A protein surface that mixes aliphatic side chains, glycines, backbone polar groups and charges of both signs poses a problem of balance: a binder must displace water from it while compensating for any polar groups it buries. The site considered here was such a surface, formed by helices and loops of an anti-sigma factor antagonist from Streptosporangiaceae.

The target sequence, which may be one domain of the protein, was: MVPALNVRTWRDDSCTVIKAEGELDMASAPRFRAAIDEVLDPPGRPCLVMDLTEVPFCDSVGLGVLVGTLARVRDARGRLVLVTAPGMITHLLTITNLDRHFETCGSLHEALATFDAAA

The starting design, a minibinder of 73 residues, was: MSIIDQIKELLEKYKDSPNESYEERMEILLQGKDEAEKEAREFFRFIRENFPDVNLKALLEIILPFLEREKNQ

This is the structural model for those sequences.
Amino acid sequence: MVPALNVRTWRDDSCTVIKAEGELDMASAPRFRAAIDEVLDPPGRPCLVMDLTEVPFCDSVGLGVLVGTLARVRDARGRLVLVTAPGMITHLLTITNLDRHFETCGSLHEALATFDAAA
Amino acid sequence: MSIIDQIKELLEKYKDSPNESYEERMEILLQGKDEAEKEAREFFRFIRENFPDVNLKALLEIILPFLEREKNQ
């Protein structure tokens, strides 16, 4: 069995968490976008936490999904937090100077705590 | 001239140049009308409009391998 991107989505209080595991690239991006669409297509102000700590590979297509999601969340006046580990995603964001636009945390616990404090 | 060839030429000619030099050349790259390259141009236009502080050299460098794979498929 060839590993694919596994995507889980659930509610945690006022936020929706999307957790991805595997490689984020052209082959897997449609799965990831579908999960994002389910969160963002309904009207409202989304609160989205994307746990990417188990995504060791990301290319330009994956980066495109991340920046596109940020723009959609901003347009809806929502909030997006990325949970990242040091690796390809943080590298791509840093070298492109896009990291300053994303709110990031090192763990899901930290990310969810920031929403509780802000409430 | 394909968007791939334009990106390669830009990266080679301006590899030691500041980001501002890439800004001037991006407008030329975005003026192409080839339908096969529309998604790439829309992506670059989207990034410039929403994230004007992006490192354009790095962005071009990471997207080039993806575009080359698309062409070979």
């Amino acid at each position: 069995m060839v590993p694919a991107l596994n995507v889980r989505t659930w509610r945690d209080d006022s936020c929706t968490v999307i957790k991805a595991e595997g490689e984020l690239d052209m082959a897997s991006a449609p799965r990831f976008r579908a999960a994002i669409d389910e969160v963002l297509d309904p009207p409202g102000r989304p609160c989205l936490v994307m746990d990417l700590t188990e995504v060791p590979f990301c290319d330009s297509v994956g980066l495109g999904v991340l920046v596109g999601t940020l723009a959609r969340v901003r347009d809806a006046r929502g909030r997006l937090v990325l949970v990242t580990a040091p690796g390809m995603i943080t590298h791509l964001l840093t070298i492109t100077n896009l990291d300053r636009h994303f709110e990031t945390c090192g763990s899901l616990h930290e990310a969810l705590a920031t929403f509780d404090a802000a409430a | 001239m394909s968007i791939i060839d334009q990106i390669k030429e830009l990266l080679e000619k301006y590899k030691d140049s500041p980001n501002e030099s890439y800004e001037e050349r991006m407008e030329i790259l975005l003026q192409g009308k080839d339908e096969a390259e529309k998604e790439a141009r829309e992506f670059f236009r989207f990034i410039r409009e929403n994230f004007p502080d992006v490192n354009l050299k790095a962005l071009l460098e990471i997207i080039l391998p993806f575009l080359e794979r698309e062409k070979n498929q």

All structures and binding outcomes described here were predicted by computation, and none was measured. Each trial introduced one or more mutations into the best design so far and was compared with that design. All mutations were in the binder.

## Trial 1: Phe66Met

The Phe66Met variant was built from the starting design and was predicted to bind about equally well. On binder helix 4, Phe66 lay against target Met26 and Val61, and methionine reached the same residues. A flexible nonpolar chain could apparently stand in for the ring, but it offered no advantage and was not kept.

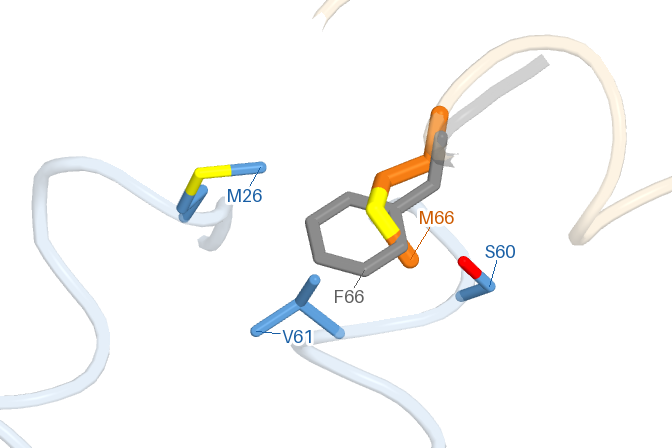
Phe66Met is shown with target Met26, Ser60 and Val61, with the old side chain in gray, the new one in orange and target residues in blue. Here and below, any dashes link polar atoms that lie close in one sampled model; the text counts only contacts that most of the models share.

## Trial 2: Phe51Arg

The Phe51Arg variant was expected to bind far less tightly than the starting design. Phe51 extended from a binder loop onto target Val67, Leu70, Leu98 and His101. With arginine there, the binder could not be placed reliably on the target. The likely cause was the cost of bringing a charge into a largely hydrophobic patch, and Phe51 was retained.

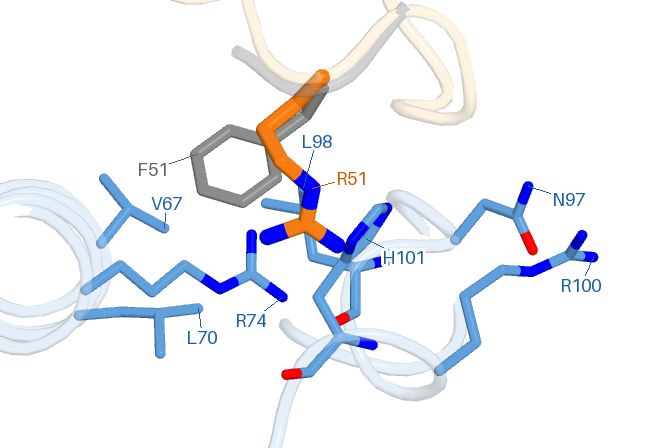
Phe51Arg is overlaid on the earlier design's pose, with target Val67, Leu70, Arg74, Asn97, Leu98, Arg100 and His101.

## Trial 3: Ala58Tyr

The Ala58Tyr mutation was predicted to hurt binding severely and was discarded. The methyl group of Ala58, on binder helix 4, rested against target Ile95 and Thr96, whereas the tyrosine variant had no well-defined binding mode. The helix probably approached the target too closely here to admit a phenol ring.

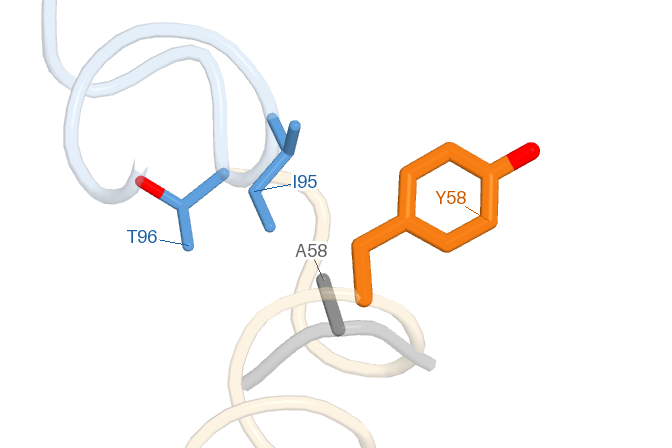
Ala58Tyr is shown with target Ile95 and Thr96.

## Trial 4: Val54Lys

With Val54Lys, the modelled hold of the binder on the target loosened greatly. Val54, in the same binder loop as Phe51, had contacted target Thr96 and Leu98, but the lysine variant gave no dependable complex. A long, charged chain was presumably a poor substitute in this compact nonpolar contact, and valine stayed.

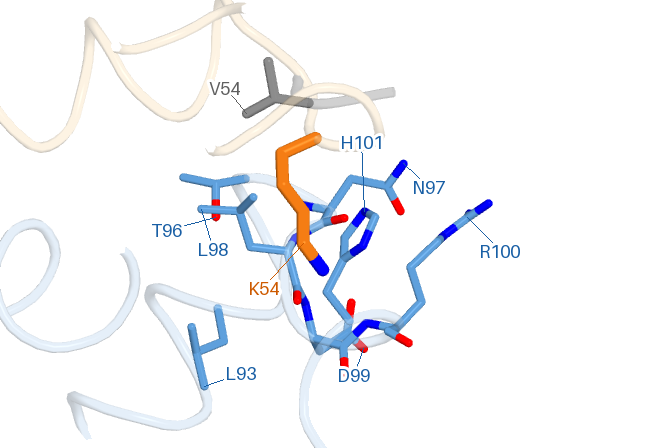
Val54Lys is overlaid on the earlier design's pose, with target Leu93 and Thr96 through His101.

## Trial 5: Phe51Asn

The Phe51Asn variant, also built from the starting design, was predicted to be much the weaker binder and was dropped. Where phenylalanine had covered target Val67, Leu70, Leu98 and His101, asparagine left the placement of the whole binder uncertain. Because a neutral amide and a charged arginine both fared badly, the loss of a large hydrophobic surface explained the results better than charge alone.

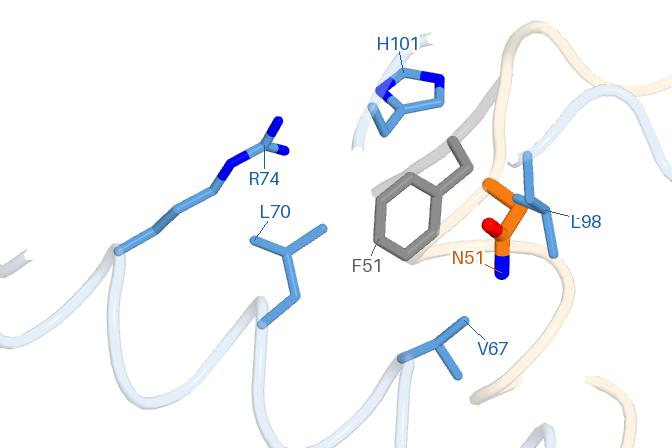
Phe51Asn is overlaid on the earlier design's pose, with target Val67, Leu70, Arg74, Leu98 and His101.

## Trial 6: Gln6Glu

The Gln6Glu variant was expected to bind about as well as the starting design. Neither side chain at this position on binder helix 1 made a lasting contact with the target, so the added negative charge probably had little to act on. The mutation was not carried forward.

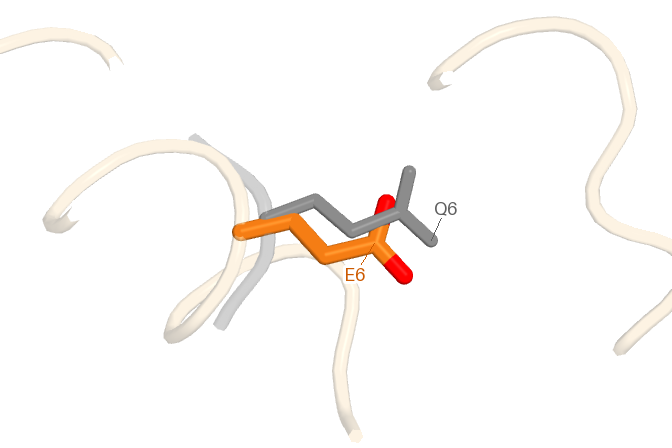
Gln6Glu is shown with no target residue close enough to be drawn.

## Trial 7: Ile62Leu

The Ile62Leu mutation was roughly neutral for predicted binding. Ile62, on binder helix 4, touched target Leu92, and leucine kept that contact while also reaching target Ser60. Moving the branch point of the side chain extended its reach without evident benefit, and the starting design remained the best so far.

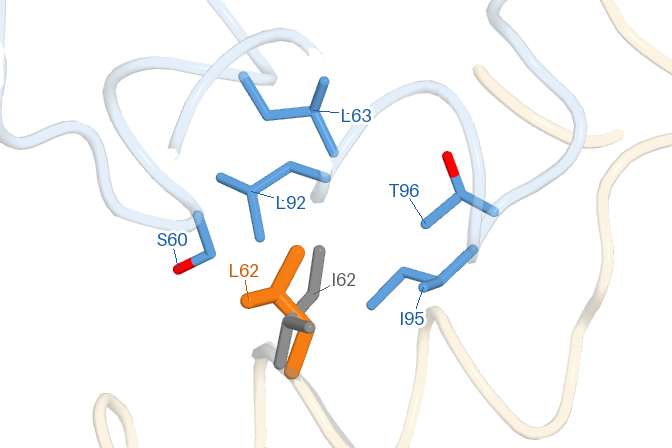
Ile62Leu is shown with target Ser60, Leu63, Leu92, Ile95 and Thr96.

## Trial 8: Pro65Ala

With Pro65Ala, the predicted hold on the target tightened greatly. Neither residue at this position on binder helix 4 contacted the target steadily, but the interface shifted elsewhere. Binder Glu39 gained contact with target Met26, and binder Phe43 with target Ser60 and Leu63. Meanwhile, binder Phe46 parted from target Ala71, and binder Ile63 from target Ser60.

Proline lacks the amide hydrogen needed for a helical hydrogen bond, whereas alanine strongly favors helices. A more regular helix 4 may therefore have seated the binder better. Pro65Ala was carried forward in the new best design so far.

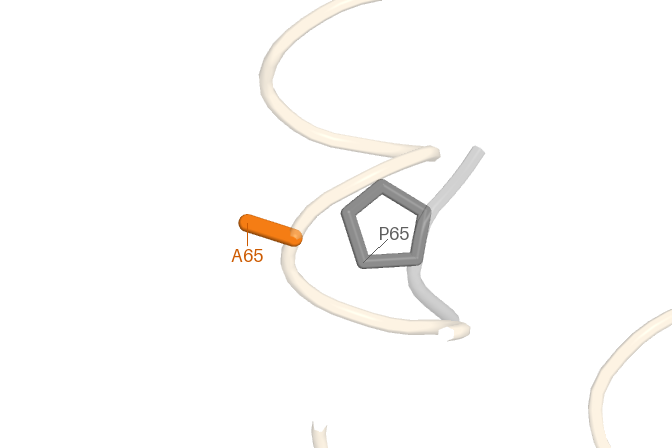
Pro65Ala is shown with no target residue near enough to appear.

## Trial 9: Glu39Tyr

The Glu39Tyr variant was built from the Pro65Ala design and was computed to be the weaker binder. Glu39, on binder helix 3, lay against target Met26 and Val61. Tyrosine kept the Val61 contact and formed a hydrogen bond to its backbone, but lost Met26. The new bond apparently did not repay the lost packing or the removal of the carboxylate, and Glu39 was retained.

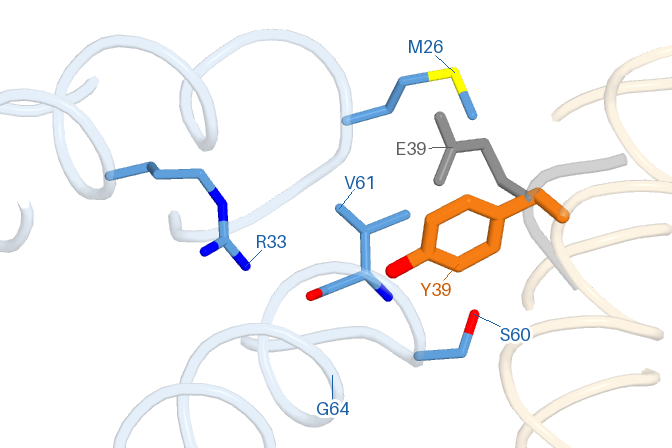
Glu39Tyr is shown with target Met26, Arg33, Ser60, Val61 and Gly64.

## Trial 10: Asp53Leu

The Asp53Leu variant was expected to bind about as tightly as the best design so far and was not adopted. In the binder loop, Asp53 formed a salt bridge with target Arg100 and both touched and hydrogen-bonded to target His101. Leucine gave these up and leaned on Arg100 instead, while the backbone hydrogen bond to target Asn97 persisted.

Binder Pro52 now met target His101 through packing and a backbone hydrogen bond, and binder Phe46 regained target Ala71. These replacements may have offset the lost polar interactions.

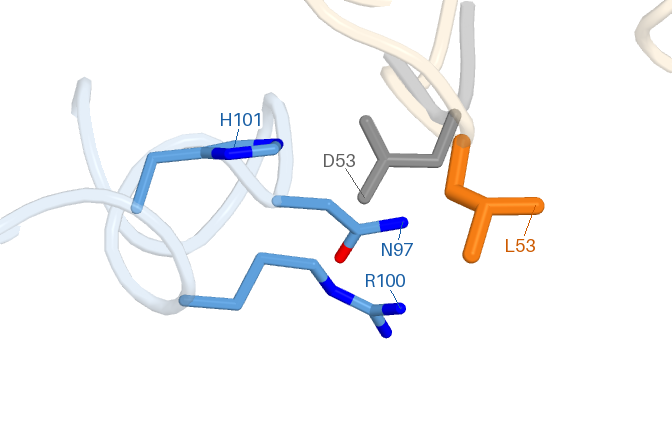
Asp53Leu is shown with target Asn97, Arg100 and His101.

## Trial 11: Glu39Trp

The Glu39Trp mutation was predicted to hurt binding and was set aside. Glutamate had spanned target Met26 and Val61, but tryptophan, despite its size, contacted only Val61. As with tyrosine, the result suggested that a rigid aromatic group fitted this position less well than the flexible acidic chain.

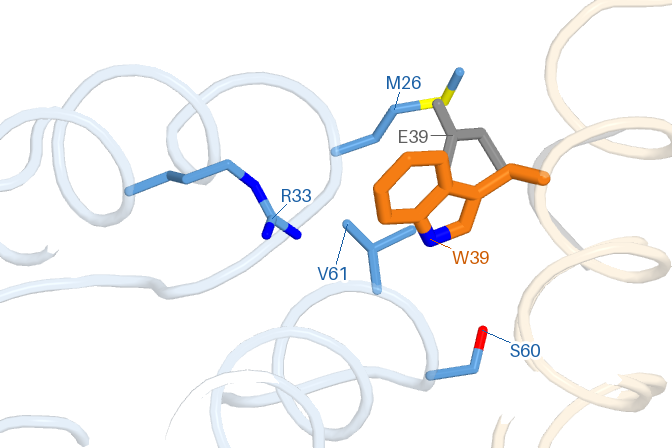
Glu39Trp is shown with target Met26, Arg33, Ser60 and Val61.

## Trial 12: Ile47Thr and Glu70Gln

With Ile47Thr and Glu70Gln together, the modelled hold on the target tightened, and both were carried forward. On binder helix 3, the smaller Thr47 preserved the contacts of isoleucine with target Val67 and Leu98. On helix 4, Glu70 had rested on target Met26 with its charge near that of target Asp59, whereas the neutral Gln70 only grazed Met26. Binder Phe46 also gained target Ala71, and binder Leu59 gained target Thr96.

Relief of charge repulsion and closer seating around a smaller side chain were both plausible explanations. Neither mutation was tested alone, so the gain could not be assigned.

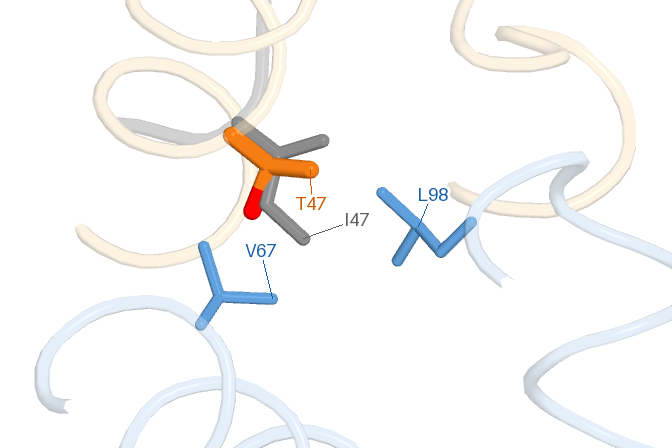
Ile47Thr is shown with target Val67 and Leu98.

## Trial 13: Val54Phe

The Val54Phe variant was built from this updated design and was predicted to be by far the weaker binder. Valine had fitted against target Thr96 and Leu98, but phenylalanine merely brushed Thr96, Asn97 and Leu98, and binder Ile62 lost target Ile95. Hydrophobicity alone seemed insufficient here, probably because the ring was too large for the space. Val54 was retained.

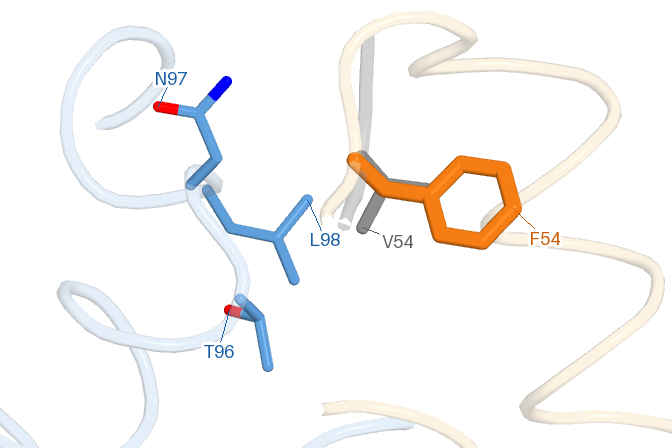
Val54Phe is shown with target Thr96, Asn97 and Leu98.

## Trial 14: Ile62Thr

The Ile62Thr variant was expected to bind about as well as the best design so far. Ile62 by now contacted target Ser60, Leu92 and Ile95. Threonine kept only Ser60, and binder Phe66 lost its own contact with that serine. These losses did not explain the neutral outcome, although threonine did preserve the β-branched shape of isoleucine. The mutation was not kept.

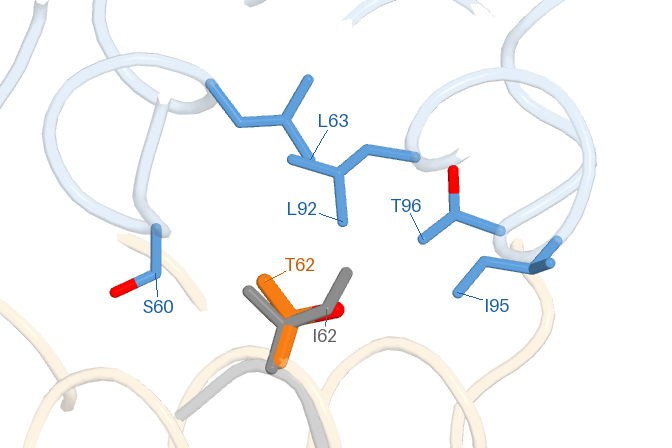
Ile62Thr is shown with target Ser60, Leu63, Leu92, Ile95 and Thr96.

## Trial 15: Val54Tyr

The Val54Tyr mutation greatly impaired predicted binding and was discarded. The close fit of valine against target Thr96 and Leu98 gave way to glancing contact with Thr96, Asn97 and Leu98. The resemblance to the phenylalanine variant supported the inference that this loop position lacked room for a ring.

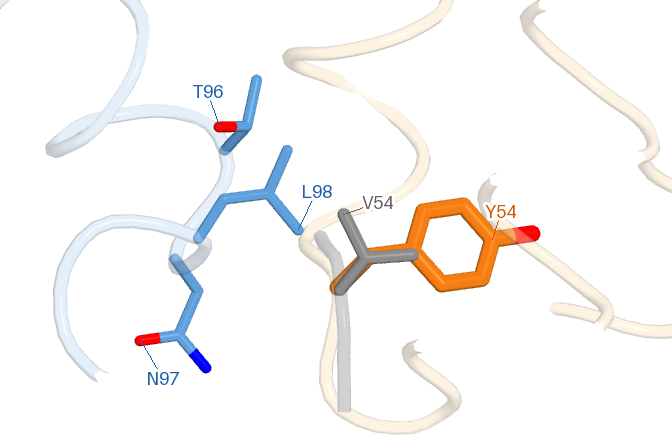
Val54Tyr is shown with target Thr96, Asn97 and Leu98.

## Trial 16: Glu39His and Val54Phe

With Glu39His and Val54Phe, the computed hold on the target loosened sharply, and neither was kept. Binder His39 retained target Val61 but lost Met26. Binder Phe54 only skimmed target Thr96 and Asn97, without the Leu98 contact of valine, and binder Ile62 again lost target Ile95. Val54Phe alone had already caused a large predicted loss, so the effect of histidine could not be separated.

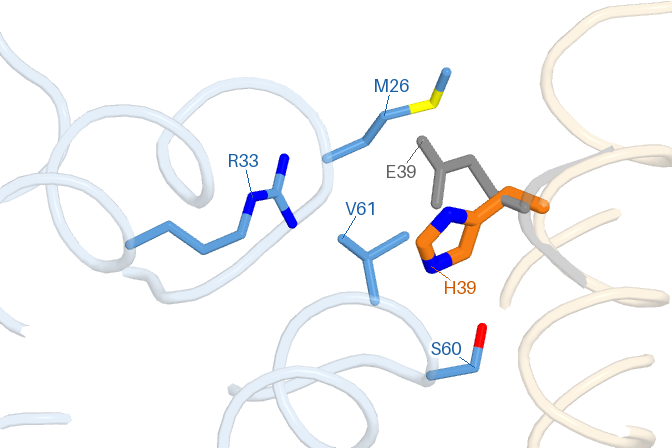
Glu39His is shown with target Met26, Arg33, Ser60 and Val61.

## Trial 17: Lys15Arg

The Lys15Arg variant was built from the best design so far and was predicted to be the stronger binder. The mutation conserved a positive charge in a binder loop, where neither residue maintained contact with the target. The contacts offered no explanation for the gain. Lys15Arg was carried forward alongside Ile47Thr, Pro65Ala and Glu70Gln.

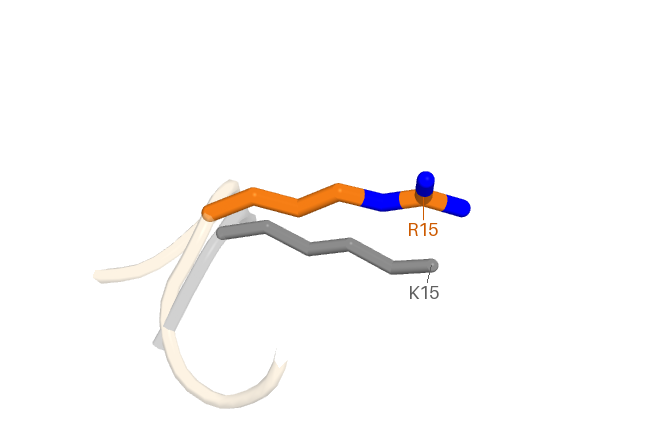
Lys15Arg is shown with no target residue close enough to be drawn.

## Trial 18: Ile62Leu

The Ile62Leu variant, made this time from the design carrying Arg15, was expected to bind far less tightly than its parent. Isoleucine had contacted target Ser60, Leu92 and Ile95, whereas leucine reached only Leu92. Binder Thr47 also lost target Val67, binder Phe66 lost target Ser60, and the salt bridge between binder Arg69 and target Asp25 disappeared.

The same mutation had been neutral in the starting design. The intervening mutations may have produced a fit more dependent on β-branching at this position, consistent with the earlier tolerance of threonine. Ile62 was retained.

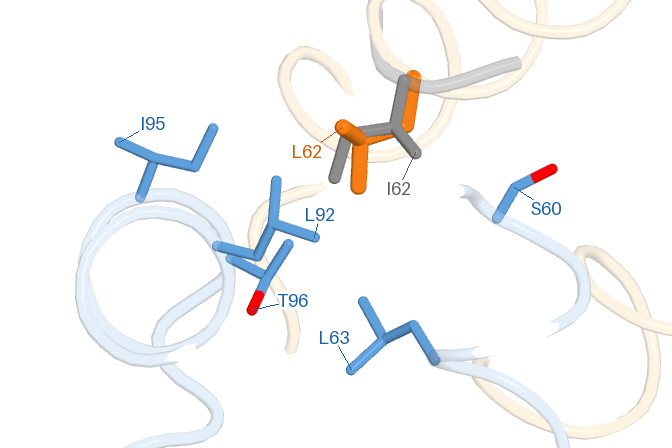
Ile62Leu is shown with target Ser60, Leu63, Leu92, Ile95 and Thr96.

## Trial 19: Thr47Phe

The Thr47Phe mutation was predicted to hurt binding severely and was not adopted. Phenylalanine kept the contacts of threonine with target Val67 and Leu98 and added Leu63, while binder Glu35 reached target Met26. However, binder Phe46 lost target Ala71 and binder Leu59 lost target Thr96, the same contacts gained in trial 12. The ring may have acted as a wedge, enlarging its own contact while displacing its neighbors.

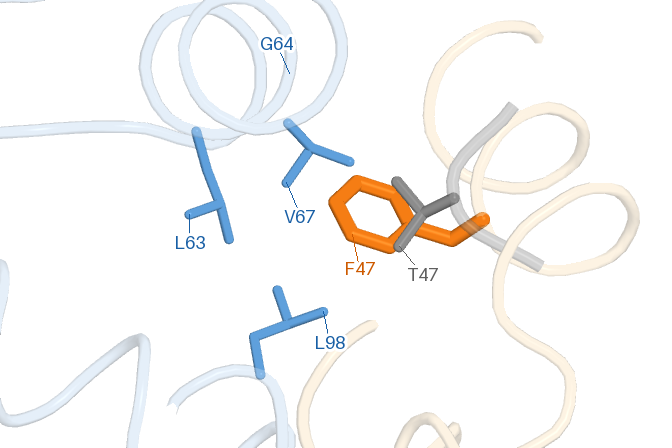
Thr47Phe is shown with target Leu63, Gly64, Val67 and Leu98.

## The final design and the preferences of the target

The best design overall carried Lys15Arg, Ile47Thr, Pro65Ala and Glu70Gln. It was predicted to bind far better than the starting design, with a confidently modelled interface.

Its sequence was: MSIIDQIKELLEKYRDSPNESYEERMEILLQGKDEAEKEAREFFRFTRENFPDVNLKALLEIILAFLERQKNQ

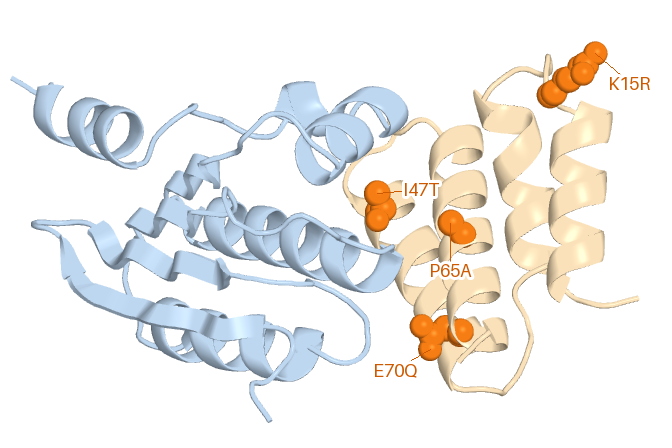
The whole final complex is shown with the target in pale blue, the binder in pale orange and the side chains that differ from the start as orange spheres.

The predictions favored nonpolar side chains matched in size to the target surface. These were a large hydrophobic residue at binder position 51, against target Val67, Leu70, Leu98 and His101; a compact valine at 54, against target Thr96 and Leu98; and a small alanine at 58, against target Ile95 and Thr96. They also favored a modest side chain at binder position 47, a β-branched one at 62 in the later designs, and glutamate over tyrosine or tryptophan at 39. Binder Phe66 covered target Met26 and Val61, where methionine had served equally in the starting design. Binder Phe43 and Phe46 lay over the target helix bearing Gly64 and Gly68, but were never varied.

Polar contacts flanked this core. Binder Asn55 hydrogen-bonded to the backbone of target Ile95 and Thr96, and binder Arg69 paired with target Glu23 and Asp25, although neither was tested. The salt bridge from binder Asp53 to target Arg100 was replaceable. The predictions further favored alanine over proline at binder position 65, arginine at 15 for no evident reason, and a neutral Gln70 in combination with Thr47. They argued against polar or charged residues at binder position 51, lysine or aromatic rings at 54, bulky rings at 47 and 58, and leucine at 62 once the other mutations were in place.